# Substitutions in a minibinder against thymidylate kinase

The target was thymidylate kinase from *Chromobacterium violaceum*.

Target sequence: MSSEVRRGRFITLEGIDGAGKSTHLSFIRDWLARHGVDAAFTREPGGTPLSEKIRDLLLDPGTVASLDAEALLAFAARQQHIAEVIEPALAAGRWLVSDRFTDSTYAFQGGGRGVPFERIRALEDWVQRGLQPDLTLLFDLPTEVAAGRMAGTRVPDRFEQEAADFHRRVRAAYLRRAEEAPQRIAVLDASRGIADIQADIVLHLERLLERG

Starting binder: DDDDDDDIEELIDFFQDFLEENEDEMSKKQRNKAYKNLSALIELHENGDAGSEEAKELLRYLMKFVRKFYFYLF

A model of the two together, with the target as the first chain:
Amino acid sequence: MSSEVRRGRFITLEGIDGAGKSTHLSFIRDWLARHGVDAAFTREPGGTPLSEKIRDLLLDPGTVASLDAEALLAFAARQQHIAEVIEPALAAGRWLVSDRFTDSTYAFQGGGRGVPFERIRALEDWVQRGLQPDLTLLFDLPTEVAAGRMAGTRVPDRFEQEAADFHRRVRAAYLRRAEEAPQRIAVLDASRGIADIQADIVLHLERLLERG
Amino acid sequence: DDDDDDDIEELIDFFQDFLEENEDEMSKKQRNKAYKNLSALIELHENGDAGSEEAKELLRYLMKFVRKFYFYLF
Repeated sequence: MSSEVRRGRFITLEGIDGAGKSTHLSFIRDWLARHGVDAAFTREPGGTPLSEKIRDLLLDPGTVASLDAEALLAFAARQQHIAEVIEPALAAGRWLVSDRFTDSTYAFQGGGRGVPFERIRALEDWVQRGLQPDLTLLFDLPTEVAAGRMAGTRVPDRFEQEAADFHRRVRAAYLRRAEEAPQRIAVLDASRGIADIQADIVLHLERLLERG
Repeated sequence: DDDDDDDIEELIDFFQDFLEENEDEMSKKQRNKAYKNLSALIELHENGDAGSEEAKELLRYLMKFVRKFYFYLF
């Protein structure tokens, strides 16, 4: 009978800004292409017309939203992104690489802003219905290294302190997620040299390619 | 007092760099509004009005926009 299309692999990249995700996205794109993998690249929040509008709403300084409303908006954007982009790509046998996904909501809205993980998990279950990345690359940047990279800005000192405190909470939440899903989430020390990090990325990509 | 002027100039430079680095993450409307507000702040500073209530509102807007990127974007 007809051959079945093998479902594509779902990869996500996670970490704070400054962890080098854009450099490694380019590397992953090139590596997958060289290994004959048809892959689509996307980001969150965004990736659809509705999801981009929600991103704009969340970024608007005039938007005043409760923590629950922020989480709901993030998951509304995510639901549309899954339905329009992620699931169709995977079902067609394309791999899908997303810059951020639900682990970002746990880290930023959860750890950073104080939404309990249980409330986020309820939305995750509702929206994703069991959909999870096959591999999450977590680019972990230690707090003291992140603080050093921030020290070069010209913003007020209290903003630097607030940003460092926020980063500490975000990092802790990411690492908690990694403990909860060690088969899915690979923690990469982002303070290392680019080549060393990319060698580890290759090991994870090779394992994922073997399974498929 | 000259130190206050130097501080606002440094914030203006920060906002210019921030907008340039992140403009691909913004909609056209958001970019235009942010640059418009930054231009208005620069003009007030050049006219010696950096301490005005209008300048304070523009600074609050721009700083809140930065905070959205650092603390709220997910």

All structures and binding outcomes here were predicted by a computer model, not measured.

## Round 1

Lys64Tyr + Phe65Tyr + Phe71Leu altered helix 3 of the starting binder, the first reference. Lys64 and Phe65 had rested on target Pro61, and Phe71 on target Phe159, Glu162, Ala163 and Phe166. The prediction was affinity-reducing, and the reference stood. Both tyrosines still met Pro61, and Leu71 even added target His167, so the contacts offered little explanation.

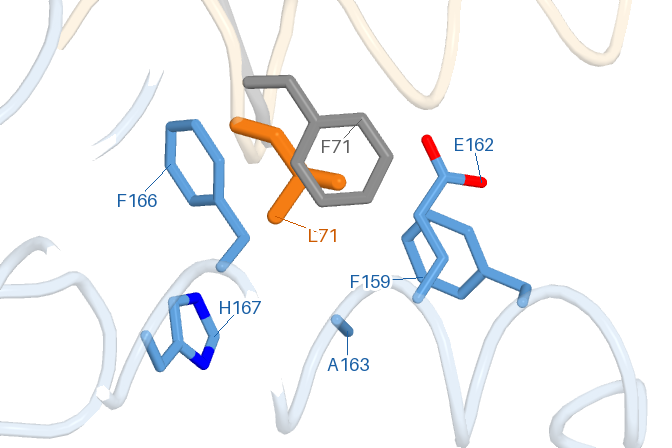
Phe71Leu near target Phe159, Glu162, Ala163, Phe166 and His167, with the old side chain gray, the new one orange and target residues blue. In every panel, a dashed line is a polar contact in that particular model; the description keeps to bonds found in a majority of the models.

## Round 2

Tyr61Trp + Tyr72Leu replaced helix 3 residues lying against target Pro61 and Arg113, respectively. Applied to the reference, the pair favored predicted binding and was carried forward. Trp61 stayed on Pro61. Leu72 kept the backbone hydrogen bond to target Gln109 and reached target Leu58 and Glu70, suggesting that a branched aliphatic side chain fitted there better than a ring.

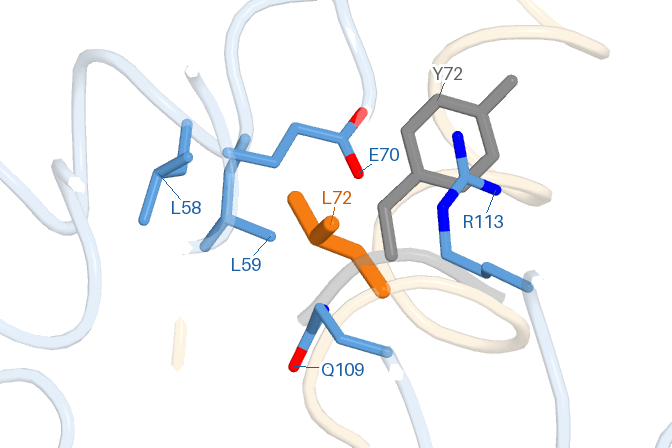
Tyr72Leu near target Leu58, Glu70, Gln109 and Arg113.

## Round 3

Next came Glu10Met + Glu25Asp + Phe74Val. Glu10 in helix 1 had grazed target Arg154, loop residue Glu25 had formed salt bridges with target Arg43 and Arg55, and terminal Phe74 had leaned on Arg55. The set was flagged as a predicted affinity gain and joined the reference. Met10 packed against Arg154 and target Pro156, while binder Lys68 gained a hydrogen bond to the target Asp60 backbone. These gains may have outweighed the lost salt bridges: Asp25 bonded to Arg55 only through backbone, and Val74 made little contact.

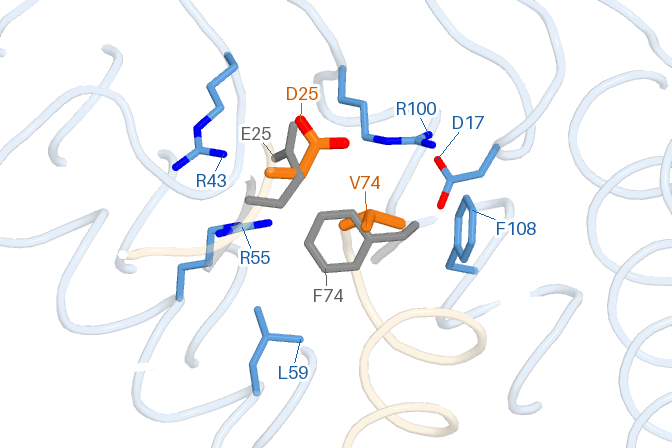
Phe74Val and Glu25Asp near target Arg43, Arg55 and Leu59.

## Round 4

Arg67Gln + Lys68Arg + Leu73Met changed the C-terminal region. Arg67 had paired with target Glu162, Lys68 had hydrogen-bonded to the backbone of target Leu58, Asp60 and Thr63, and Leu73 had brushed target Pro45. Should the binder carry these, its affinity was expected to fall, so they were dropped. Arg68 preserved the bonds and Met73 packed more extensively. Gln67, however, traded the salt bridge for an uncharged hydrogen bond, a plausible cost.

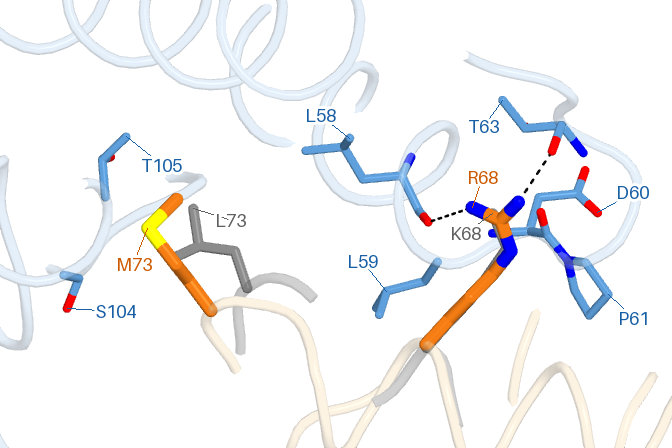
Lys68Arg and Leu73Met near target Leu58, Asp60, Thr63, Ser104 and Thr105.

## Round 5

In Asp2Asn + Tyr70Leu + Leu73Gly, N-terminal Asp2 had lacked a steady partner, Tyr70 had lain on target Phe159, and Leu73 had made only glancing contacts. The computed result was essentially no change from the reference, which stayed. Leu70 still covered Phe159, and Gly73 remained marginal, suggesting that neither the ring at 70 nor the side chain at 73 was essential.

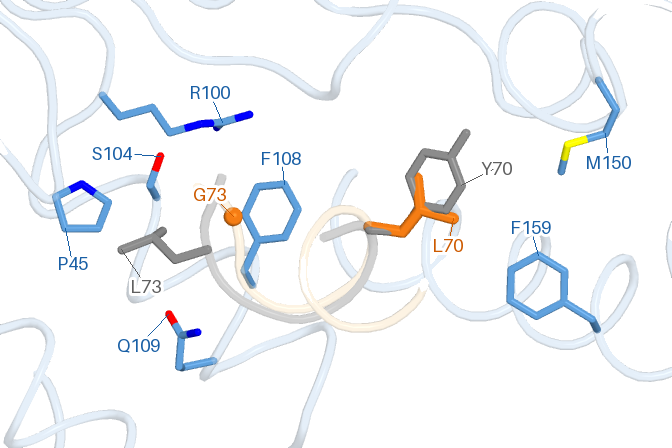
Leu73Gly and Tyr70Leu near target Pro45, Phe108 and Phe159.

## Round 6

Asp13Gly + Met26Phe + Phe69Met spanned the binder. Asp13 had no lasting contact, loop residue Met26 had skimmed target Arg55, and Phe69 had packed against target Leu59. For predicted binding, the set was detrimental and was discarded. Phe26 reached Leu59, while Met69 only grazed it. Since glycine tends to destabilize helices, Gly13 may have weakened helix 1.

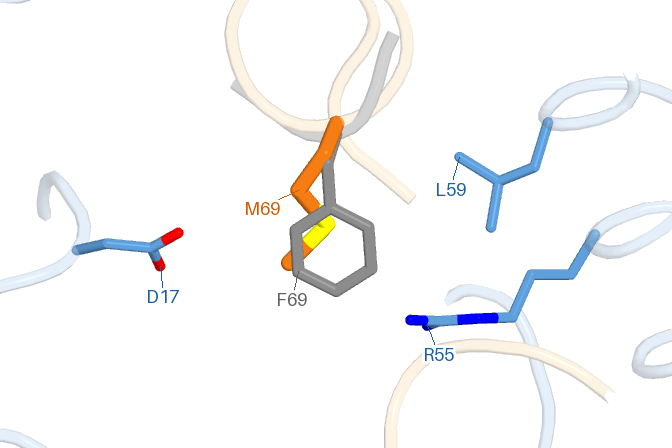
Phe69Met near target Asp17, Arg55 and Leu59.

## Round 7

Phe69Val + Phe71Met removed helix 3 rings from target Leu59 and the patch around target Phe166. The prediction was affinity-neutral, leaving the reference unchanged. Val69 scarcely reached Leu59, and Met71 retained only target Glu162 and Phe166. New contacts, including binder Met63 on target Phe159, may have compensated.

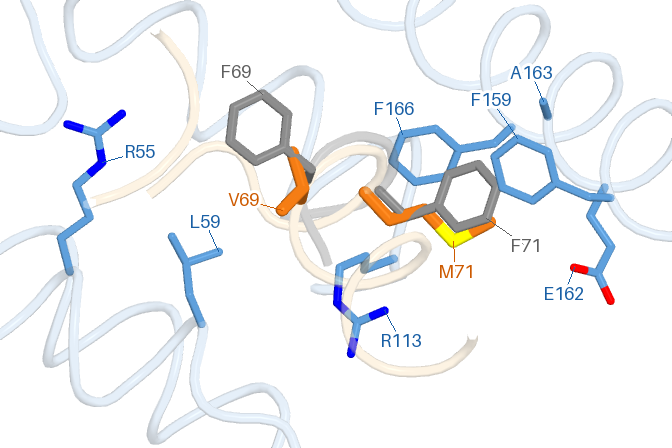
Phe71Met and Phe69Val near target Leu59, Glu162 and Phe166.

## Round 8

Leu11Gln + Gln30Leu + Tyr70Arg touched all three helices. Leu11 had rested on target Pro156, Gln30 had hydrogen-bonded to target Asp56 while touching Leu59, and Tyr70 had covered target Phe159. Together they favored modelled binding and became part of the reference. Leu30 spread across target Asp56, Leu59 and Asp60, whereas Gln11 and Arg70 made only light contacts. Broader nonpolar packing from helix 2 was a plausible cause, though it was not isolated.

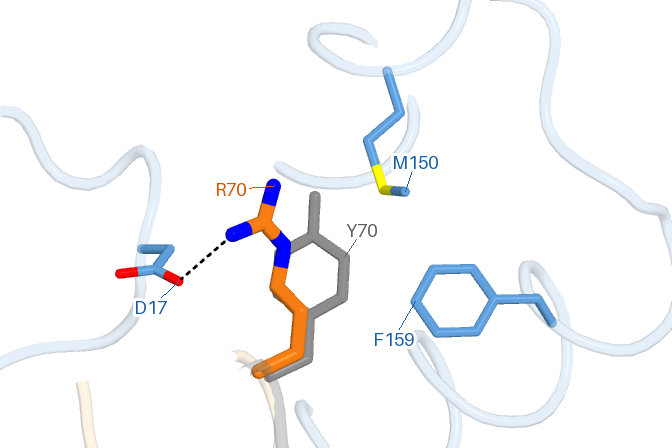
Tyr70Arg near target Asp17, Met150 and Phe159.

## Round 9

Lys68Ala + Arg70Asp + Val74Ala followed. Lys68 had bonded to the target backbone at Leu58, Asp60 and Thr63, Arg70 had hovered near target Asp17, and Val74 had no steady partner. The model flagged a large affinity loss, and the set was rejected. Ala68 lost those bonds, Asp70 brought negative charge close to Asp17, and the binder shifted on the target. Both lost anchoring and repulsion probably contributed.

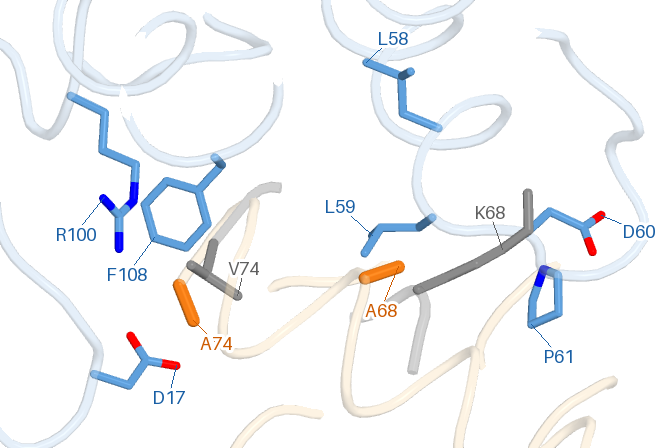
Lys68Ala and Val74Ala near target Leu58, Asp60, Pro61 and Arg100.

## Round 10

Asp7Glu + Asp25Glu lengthened two acidic side chains. Asp7 in helix 1 had no stable contact, and Asp25 had used its backbone to bond to target Arg55. With this pair, affinity was expected to hold steady, and the reference remained. Glu7 found no partner and Glu25 kept the same bond, as suits an interaction independent of side-chain length.

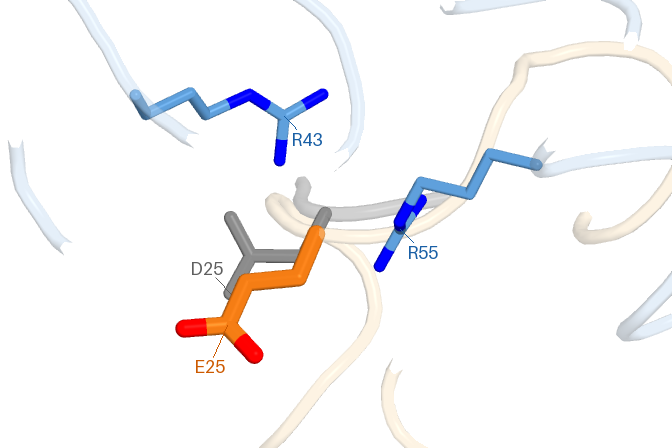
Asp25Glu near target Arg43 and Arg55.

## Round 11

In Asp17Asn + Phe71Leu, binder Asp17 in helix 1 had brushed target Thr153, and Phe71 had spanned target Phe159, Glu162, Ala163 and Phe166. The pair registered as a predicted regression and was not kept. Asn17 behaved like its predecessor, but Leu71 held only Phe166, and binder Leu72 lost its bond to target Gln109. Leucine, present in round 1 too, seemed an imperfect replacement for the ring.

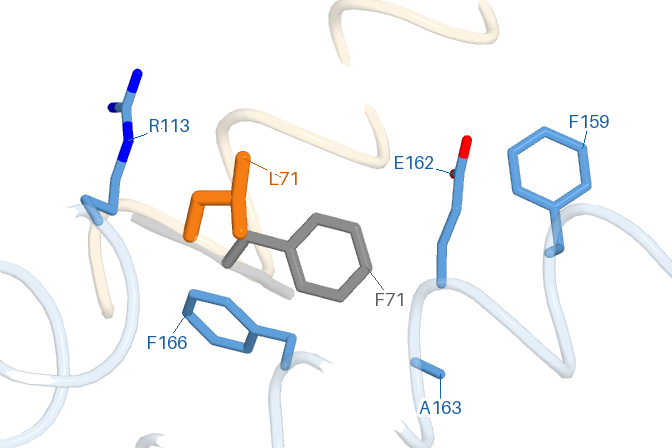
Phe71Leu near target Phe159, Glu162, Ala163 and Phe166.

## Round 12

Phe15Leu + Phe71Glu + Leu73Gly altered a helix 1 residue without steady contacts, the ring on the target Phe166 patch, and a tail residue grazing target Pro45 and Gln109. As far as predicted binding went, the set was neutral, and the reference stood. Glu71 formed a salt bridge with target Arg113, and the Gly73 backbone bonded to target Arg100, perhaps offsetting reduced packing at 71 and the lost Leu72 bond to Gln109.

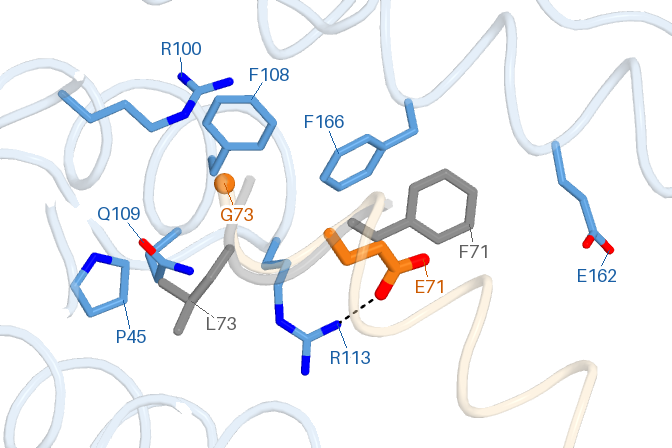
Phe71Glu and Leu73Gly near target Arg100, Arg113 and Phe166.

## Round 13

Arg67His + Phe71Ser + Leu73Ile came next. Arg67 and Phe71 had both engaged target Phe159 and Glu162, while Leu73 had been peripheral. The prediction was affinity-reducing, so none was retained. Ser71 bonded to target Gln109 through its backbone, and Ile73 reached target Arg55 and Leu59. His67, though, only skimmed target Arg113. Losing the Glu162 salt bridge and the Phe159 packing probably outweighed the gains.

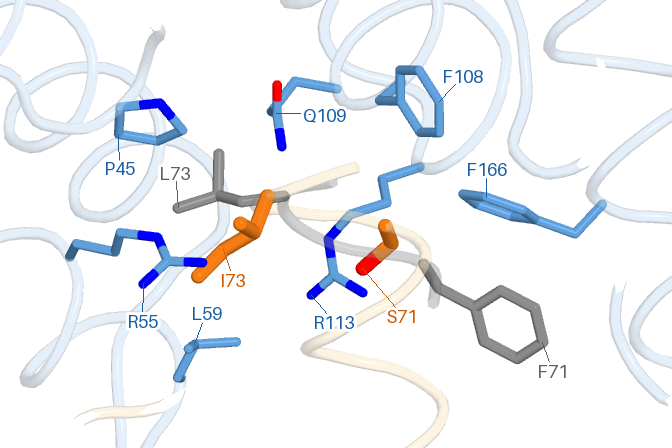
Phe71Ser and Leu73Ile near target Arg55, Leu59, Gln109 and Phe166.

## Round 14

Lys68Val + Leu72Tyr + Leu73His replaced the lysine bonded to the target backbone, the leucine against target Leu58, Glu70 and Arg113, and its lightly engaged neighbor. Applied to the reference, they strongly disfavored predicted binding and were discarded. Val68 could not make lysine's hydrogen bonds, and Tyr72 bonded to Arg113 but left Leu58 and Glu70. New packing by His73 apparently could not compensate.

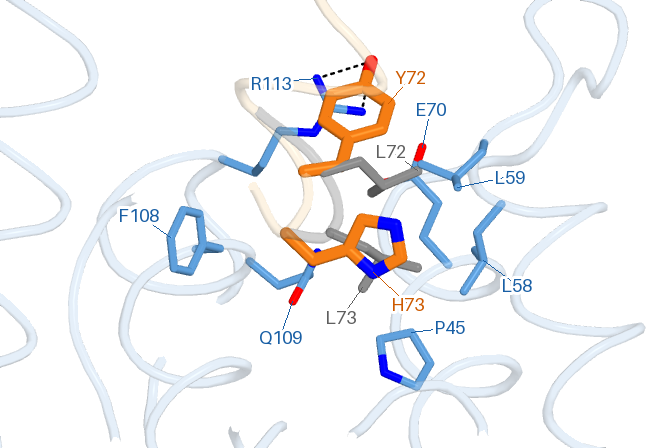
Leu72Tyr and Leu73His near target Pro45, Leu58, Glu70 and Arg113.

## Round 15

In Met10Gln + Asn32Asp, Met10 had lain against target Arg154, while Asn32 in helix 2 had no regular partner. The pair was flagged as having little predicted effect, and the reference stayed. Neither new residue held a contact, while binder Val74 gained target Arg55 and Leu59. Packing by Met10 therefore looked replaceable.

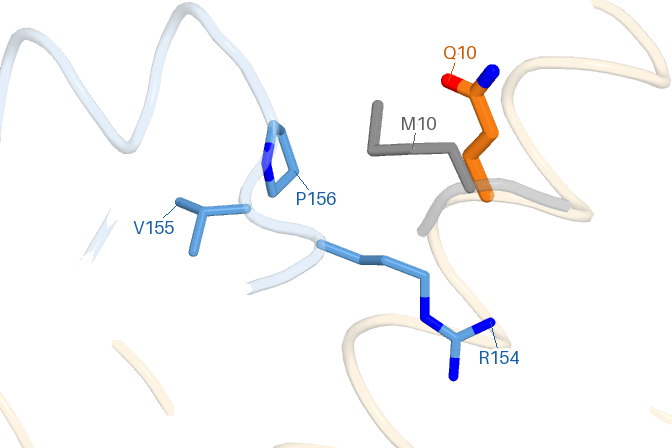
Met10Gln near target Arg154, Val155 and Pro156.

## Round 16

Met10Asp + Phe14Tyr + Leu72Glu put more polar groups in place of Met10 on target Arg154, Phe14 on target Val155, Pro156 and Phe159, and Leu72 beside target Leu58 and Glu70. With these, affinity was expected to fall sharply, and they were rejected. Asp10 still touched Arg154, but Tyr14 kept only Val155. Glu72 paired with target Arg113 while abandoning Leu58 and Glu70. Both the 14 and 72 sites seemed to prefer nonpolar side chains.

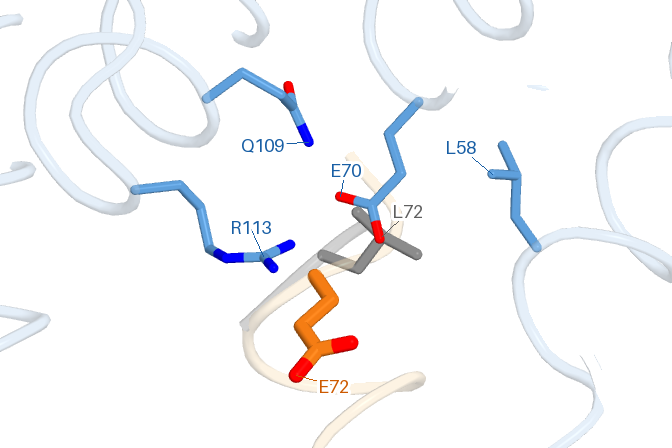
Leu72Glu near target Leu58, Glu70, Gln109 and Arg113.

## Round 17

Phe65Leu + Phe71Glu removed helix 3 rings from target Pro61 and the target Phe166 patch. The computed result was a regression from the reference, which was kept. Leu65 still met Pro61, and Glu71 again paired with target Arg113, but binder Phe14 lost target Phe159. Without the Gly73 bond of round 12, reduced packing may have gone uncompensated.

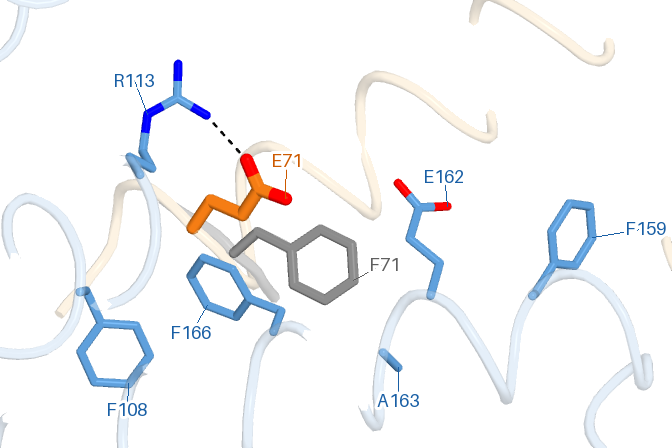
Phe71Glu near target Arg113, Phe159, Glu162 and Phe166.

## What the predictions favor

The best design was the round 8 reference, carrying Glu10Met + Leu11Gln + Glu25Asp + Gln30Leu + Tyr61Trp + Tyr70Arg + Tyr72Leu + Phe74Val. It was predicted to bind far better than the start, with a confidently modelled interface.

Final binder: DDDDDDDIEMQIDFFQDFLEENEDDMSKKLRNKAYKNLSALIELHENGDAGSEEAKELLRWLMKFVRKFRFLLV

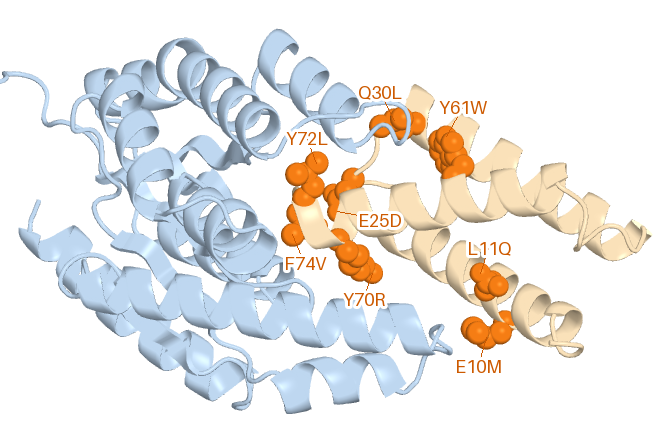
The whole final complex, with the target pale blue, the binder pale orange and side chains differing from the start as orange spheres.

Because substitutions always came in groups, individual preferences remained inferences. Helix 3 carried most of the interface. The predictions favored Lys68, whose long, positive side chain bonded to the target backbone at Leu58, Asp60 and Thr63; aliphatic Leu72 against target Leu58 and Glu70; and Arg67 paired with target Glu162. Phenylalanine was the safest choice at 71, although methionine and glutamate were each tolerated in one combination.

Nonpolar support came from binder Phe14 on target Val155, Pro156 and Phe159, Leu30 and Phe69 on target Leu59, and Trp61 and Phe65 on target Pro61. Binder positions 25 and 73 appeared more permissive.

The predictions argued against short nonpolar residues at binder position 68, tyrosine or glutamate at 72, losing the positive charge at 67, and placing an acid at 70 beside target Asp17.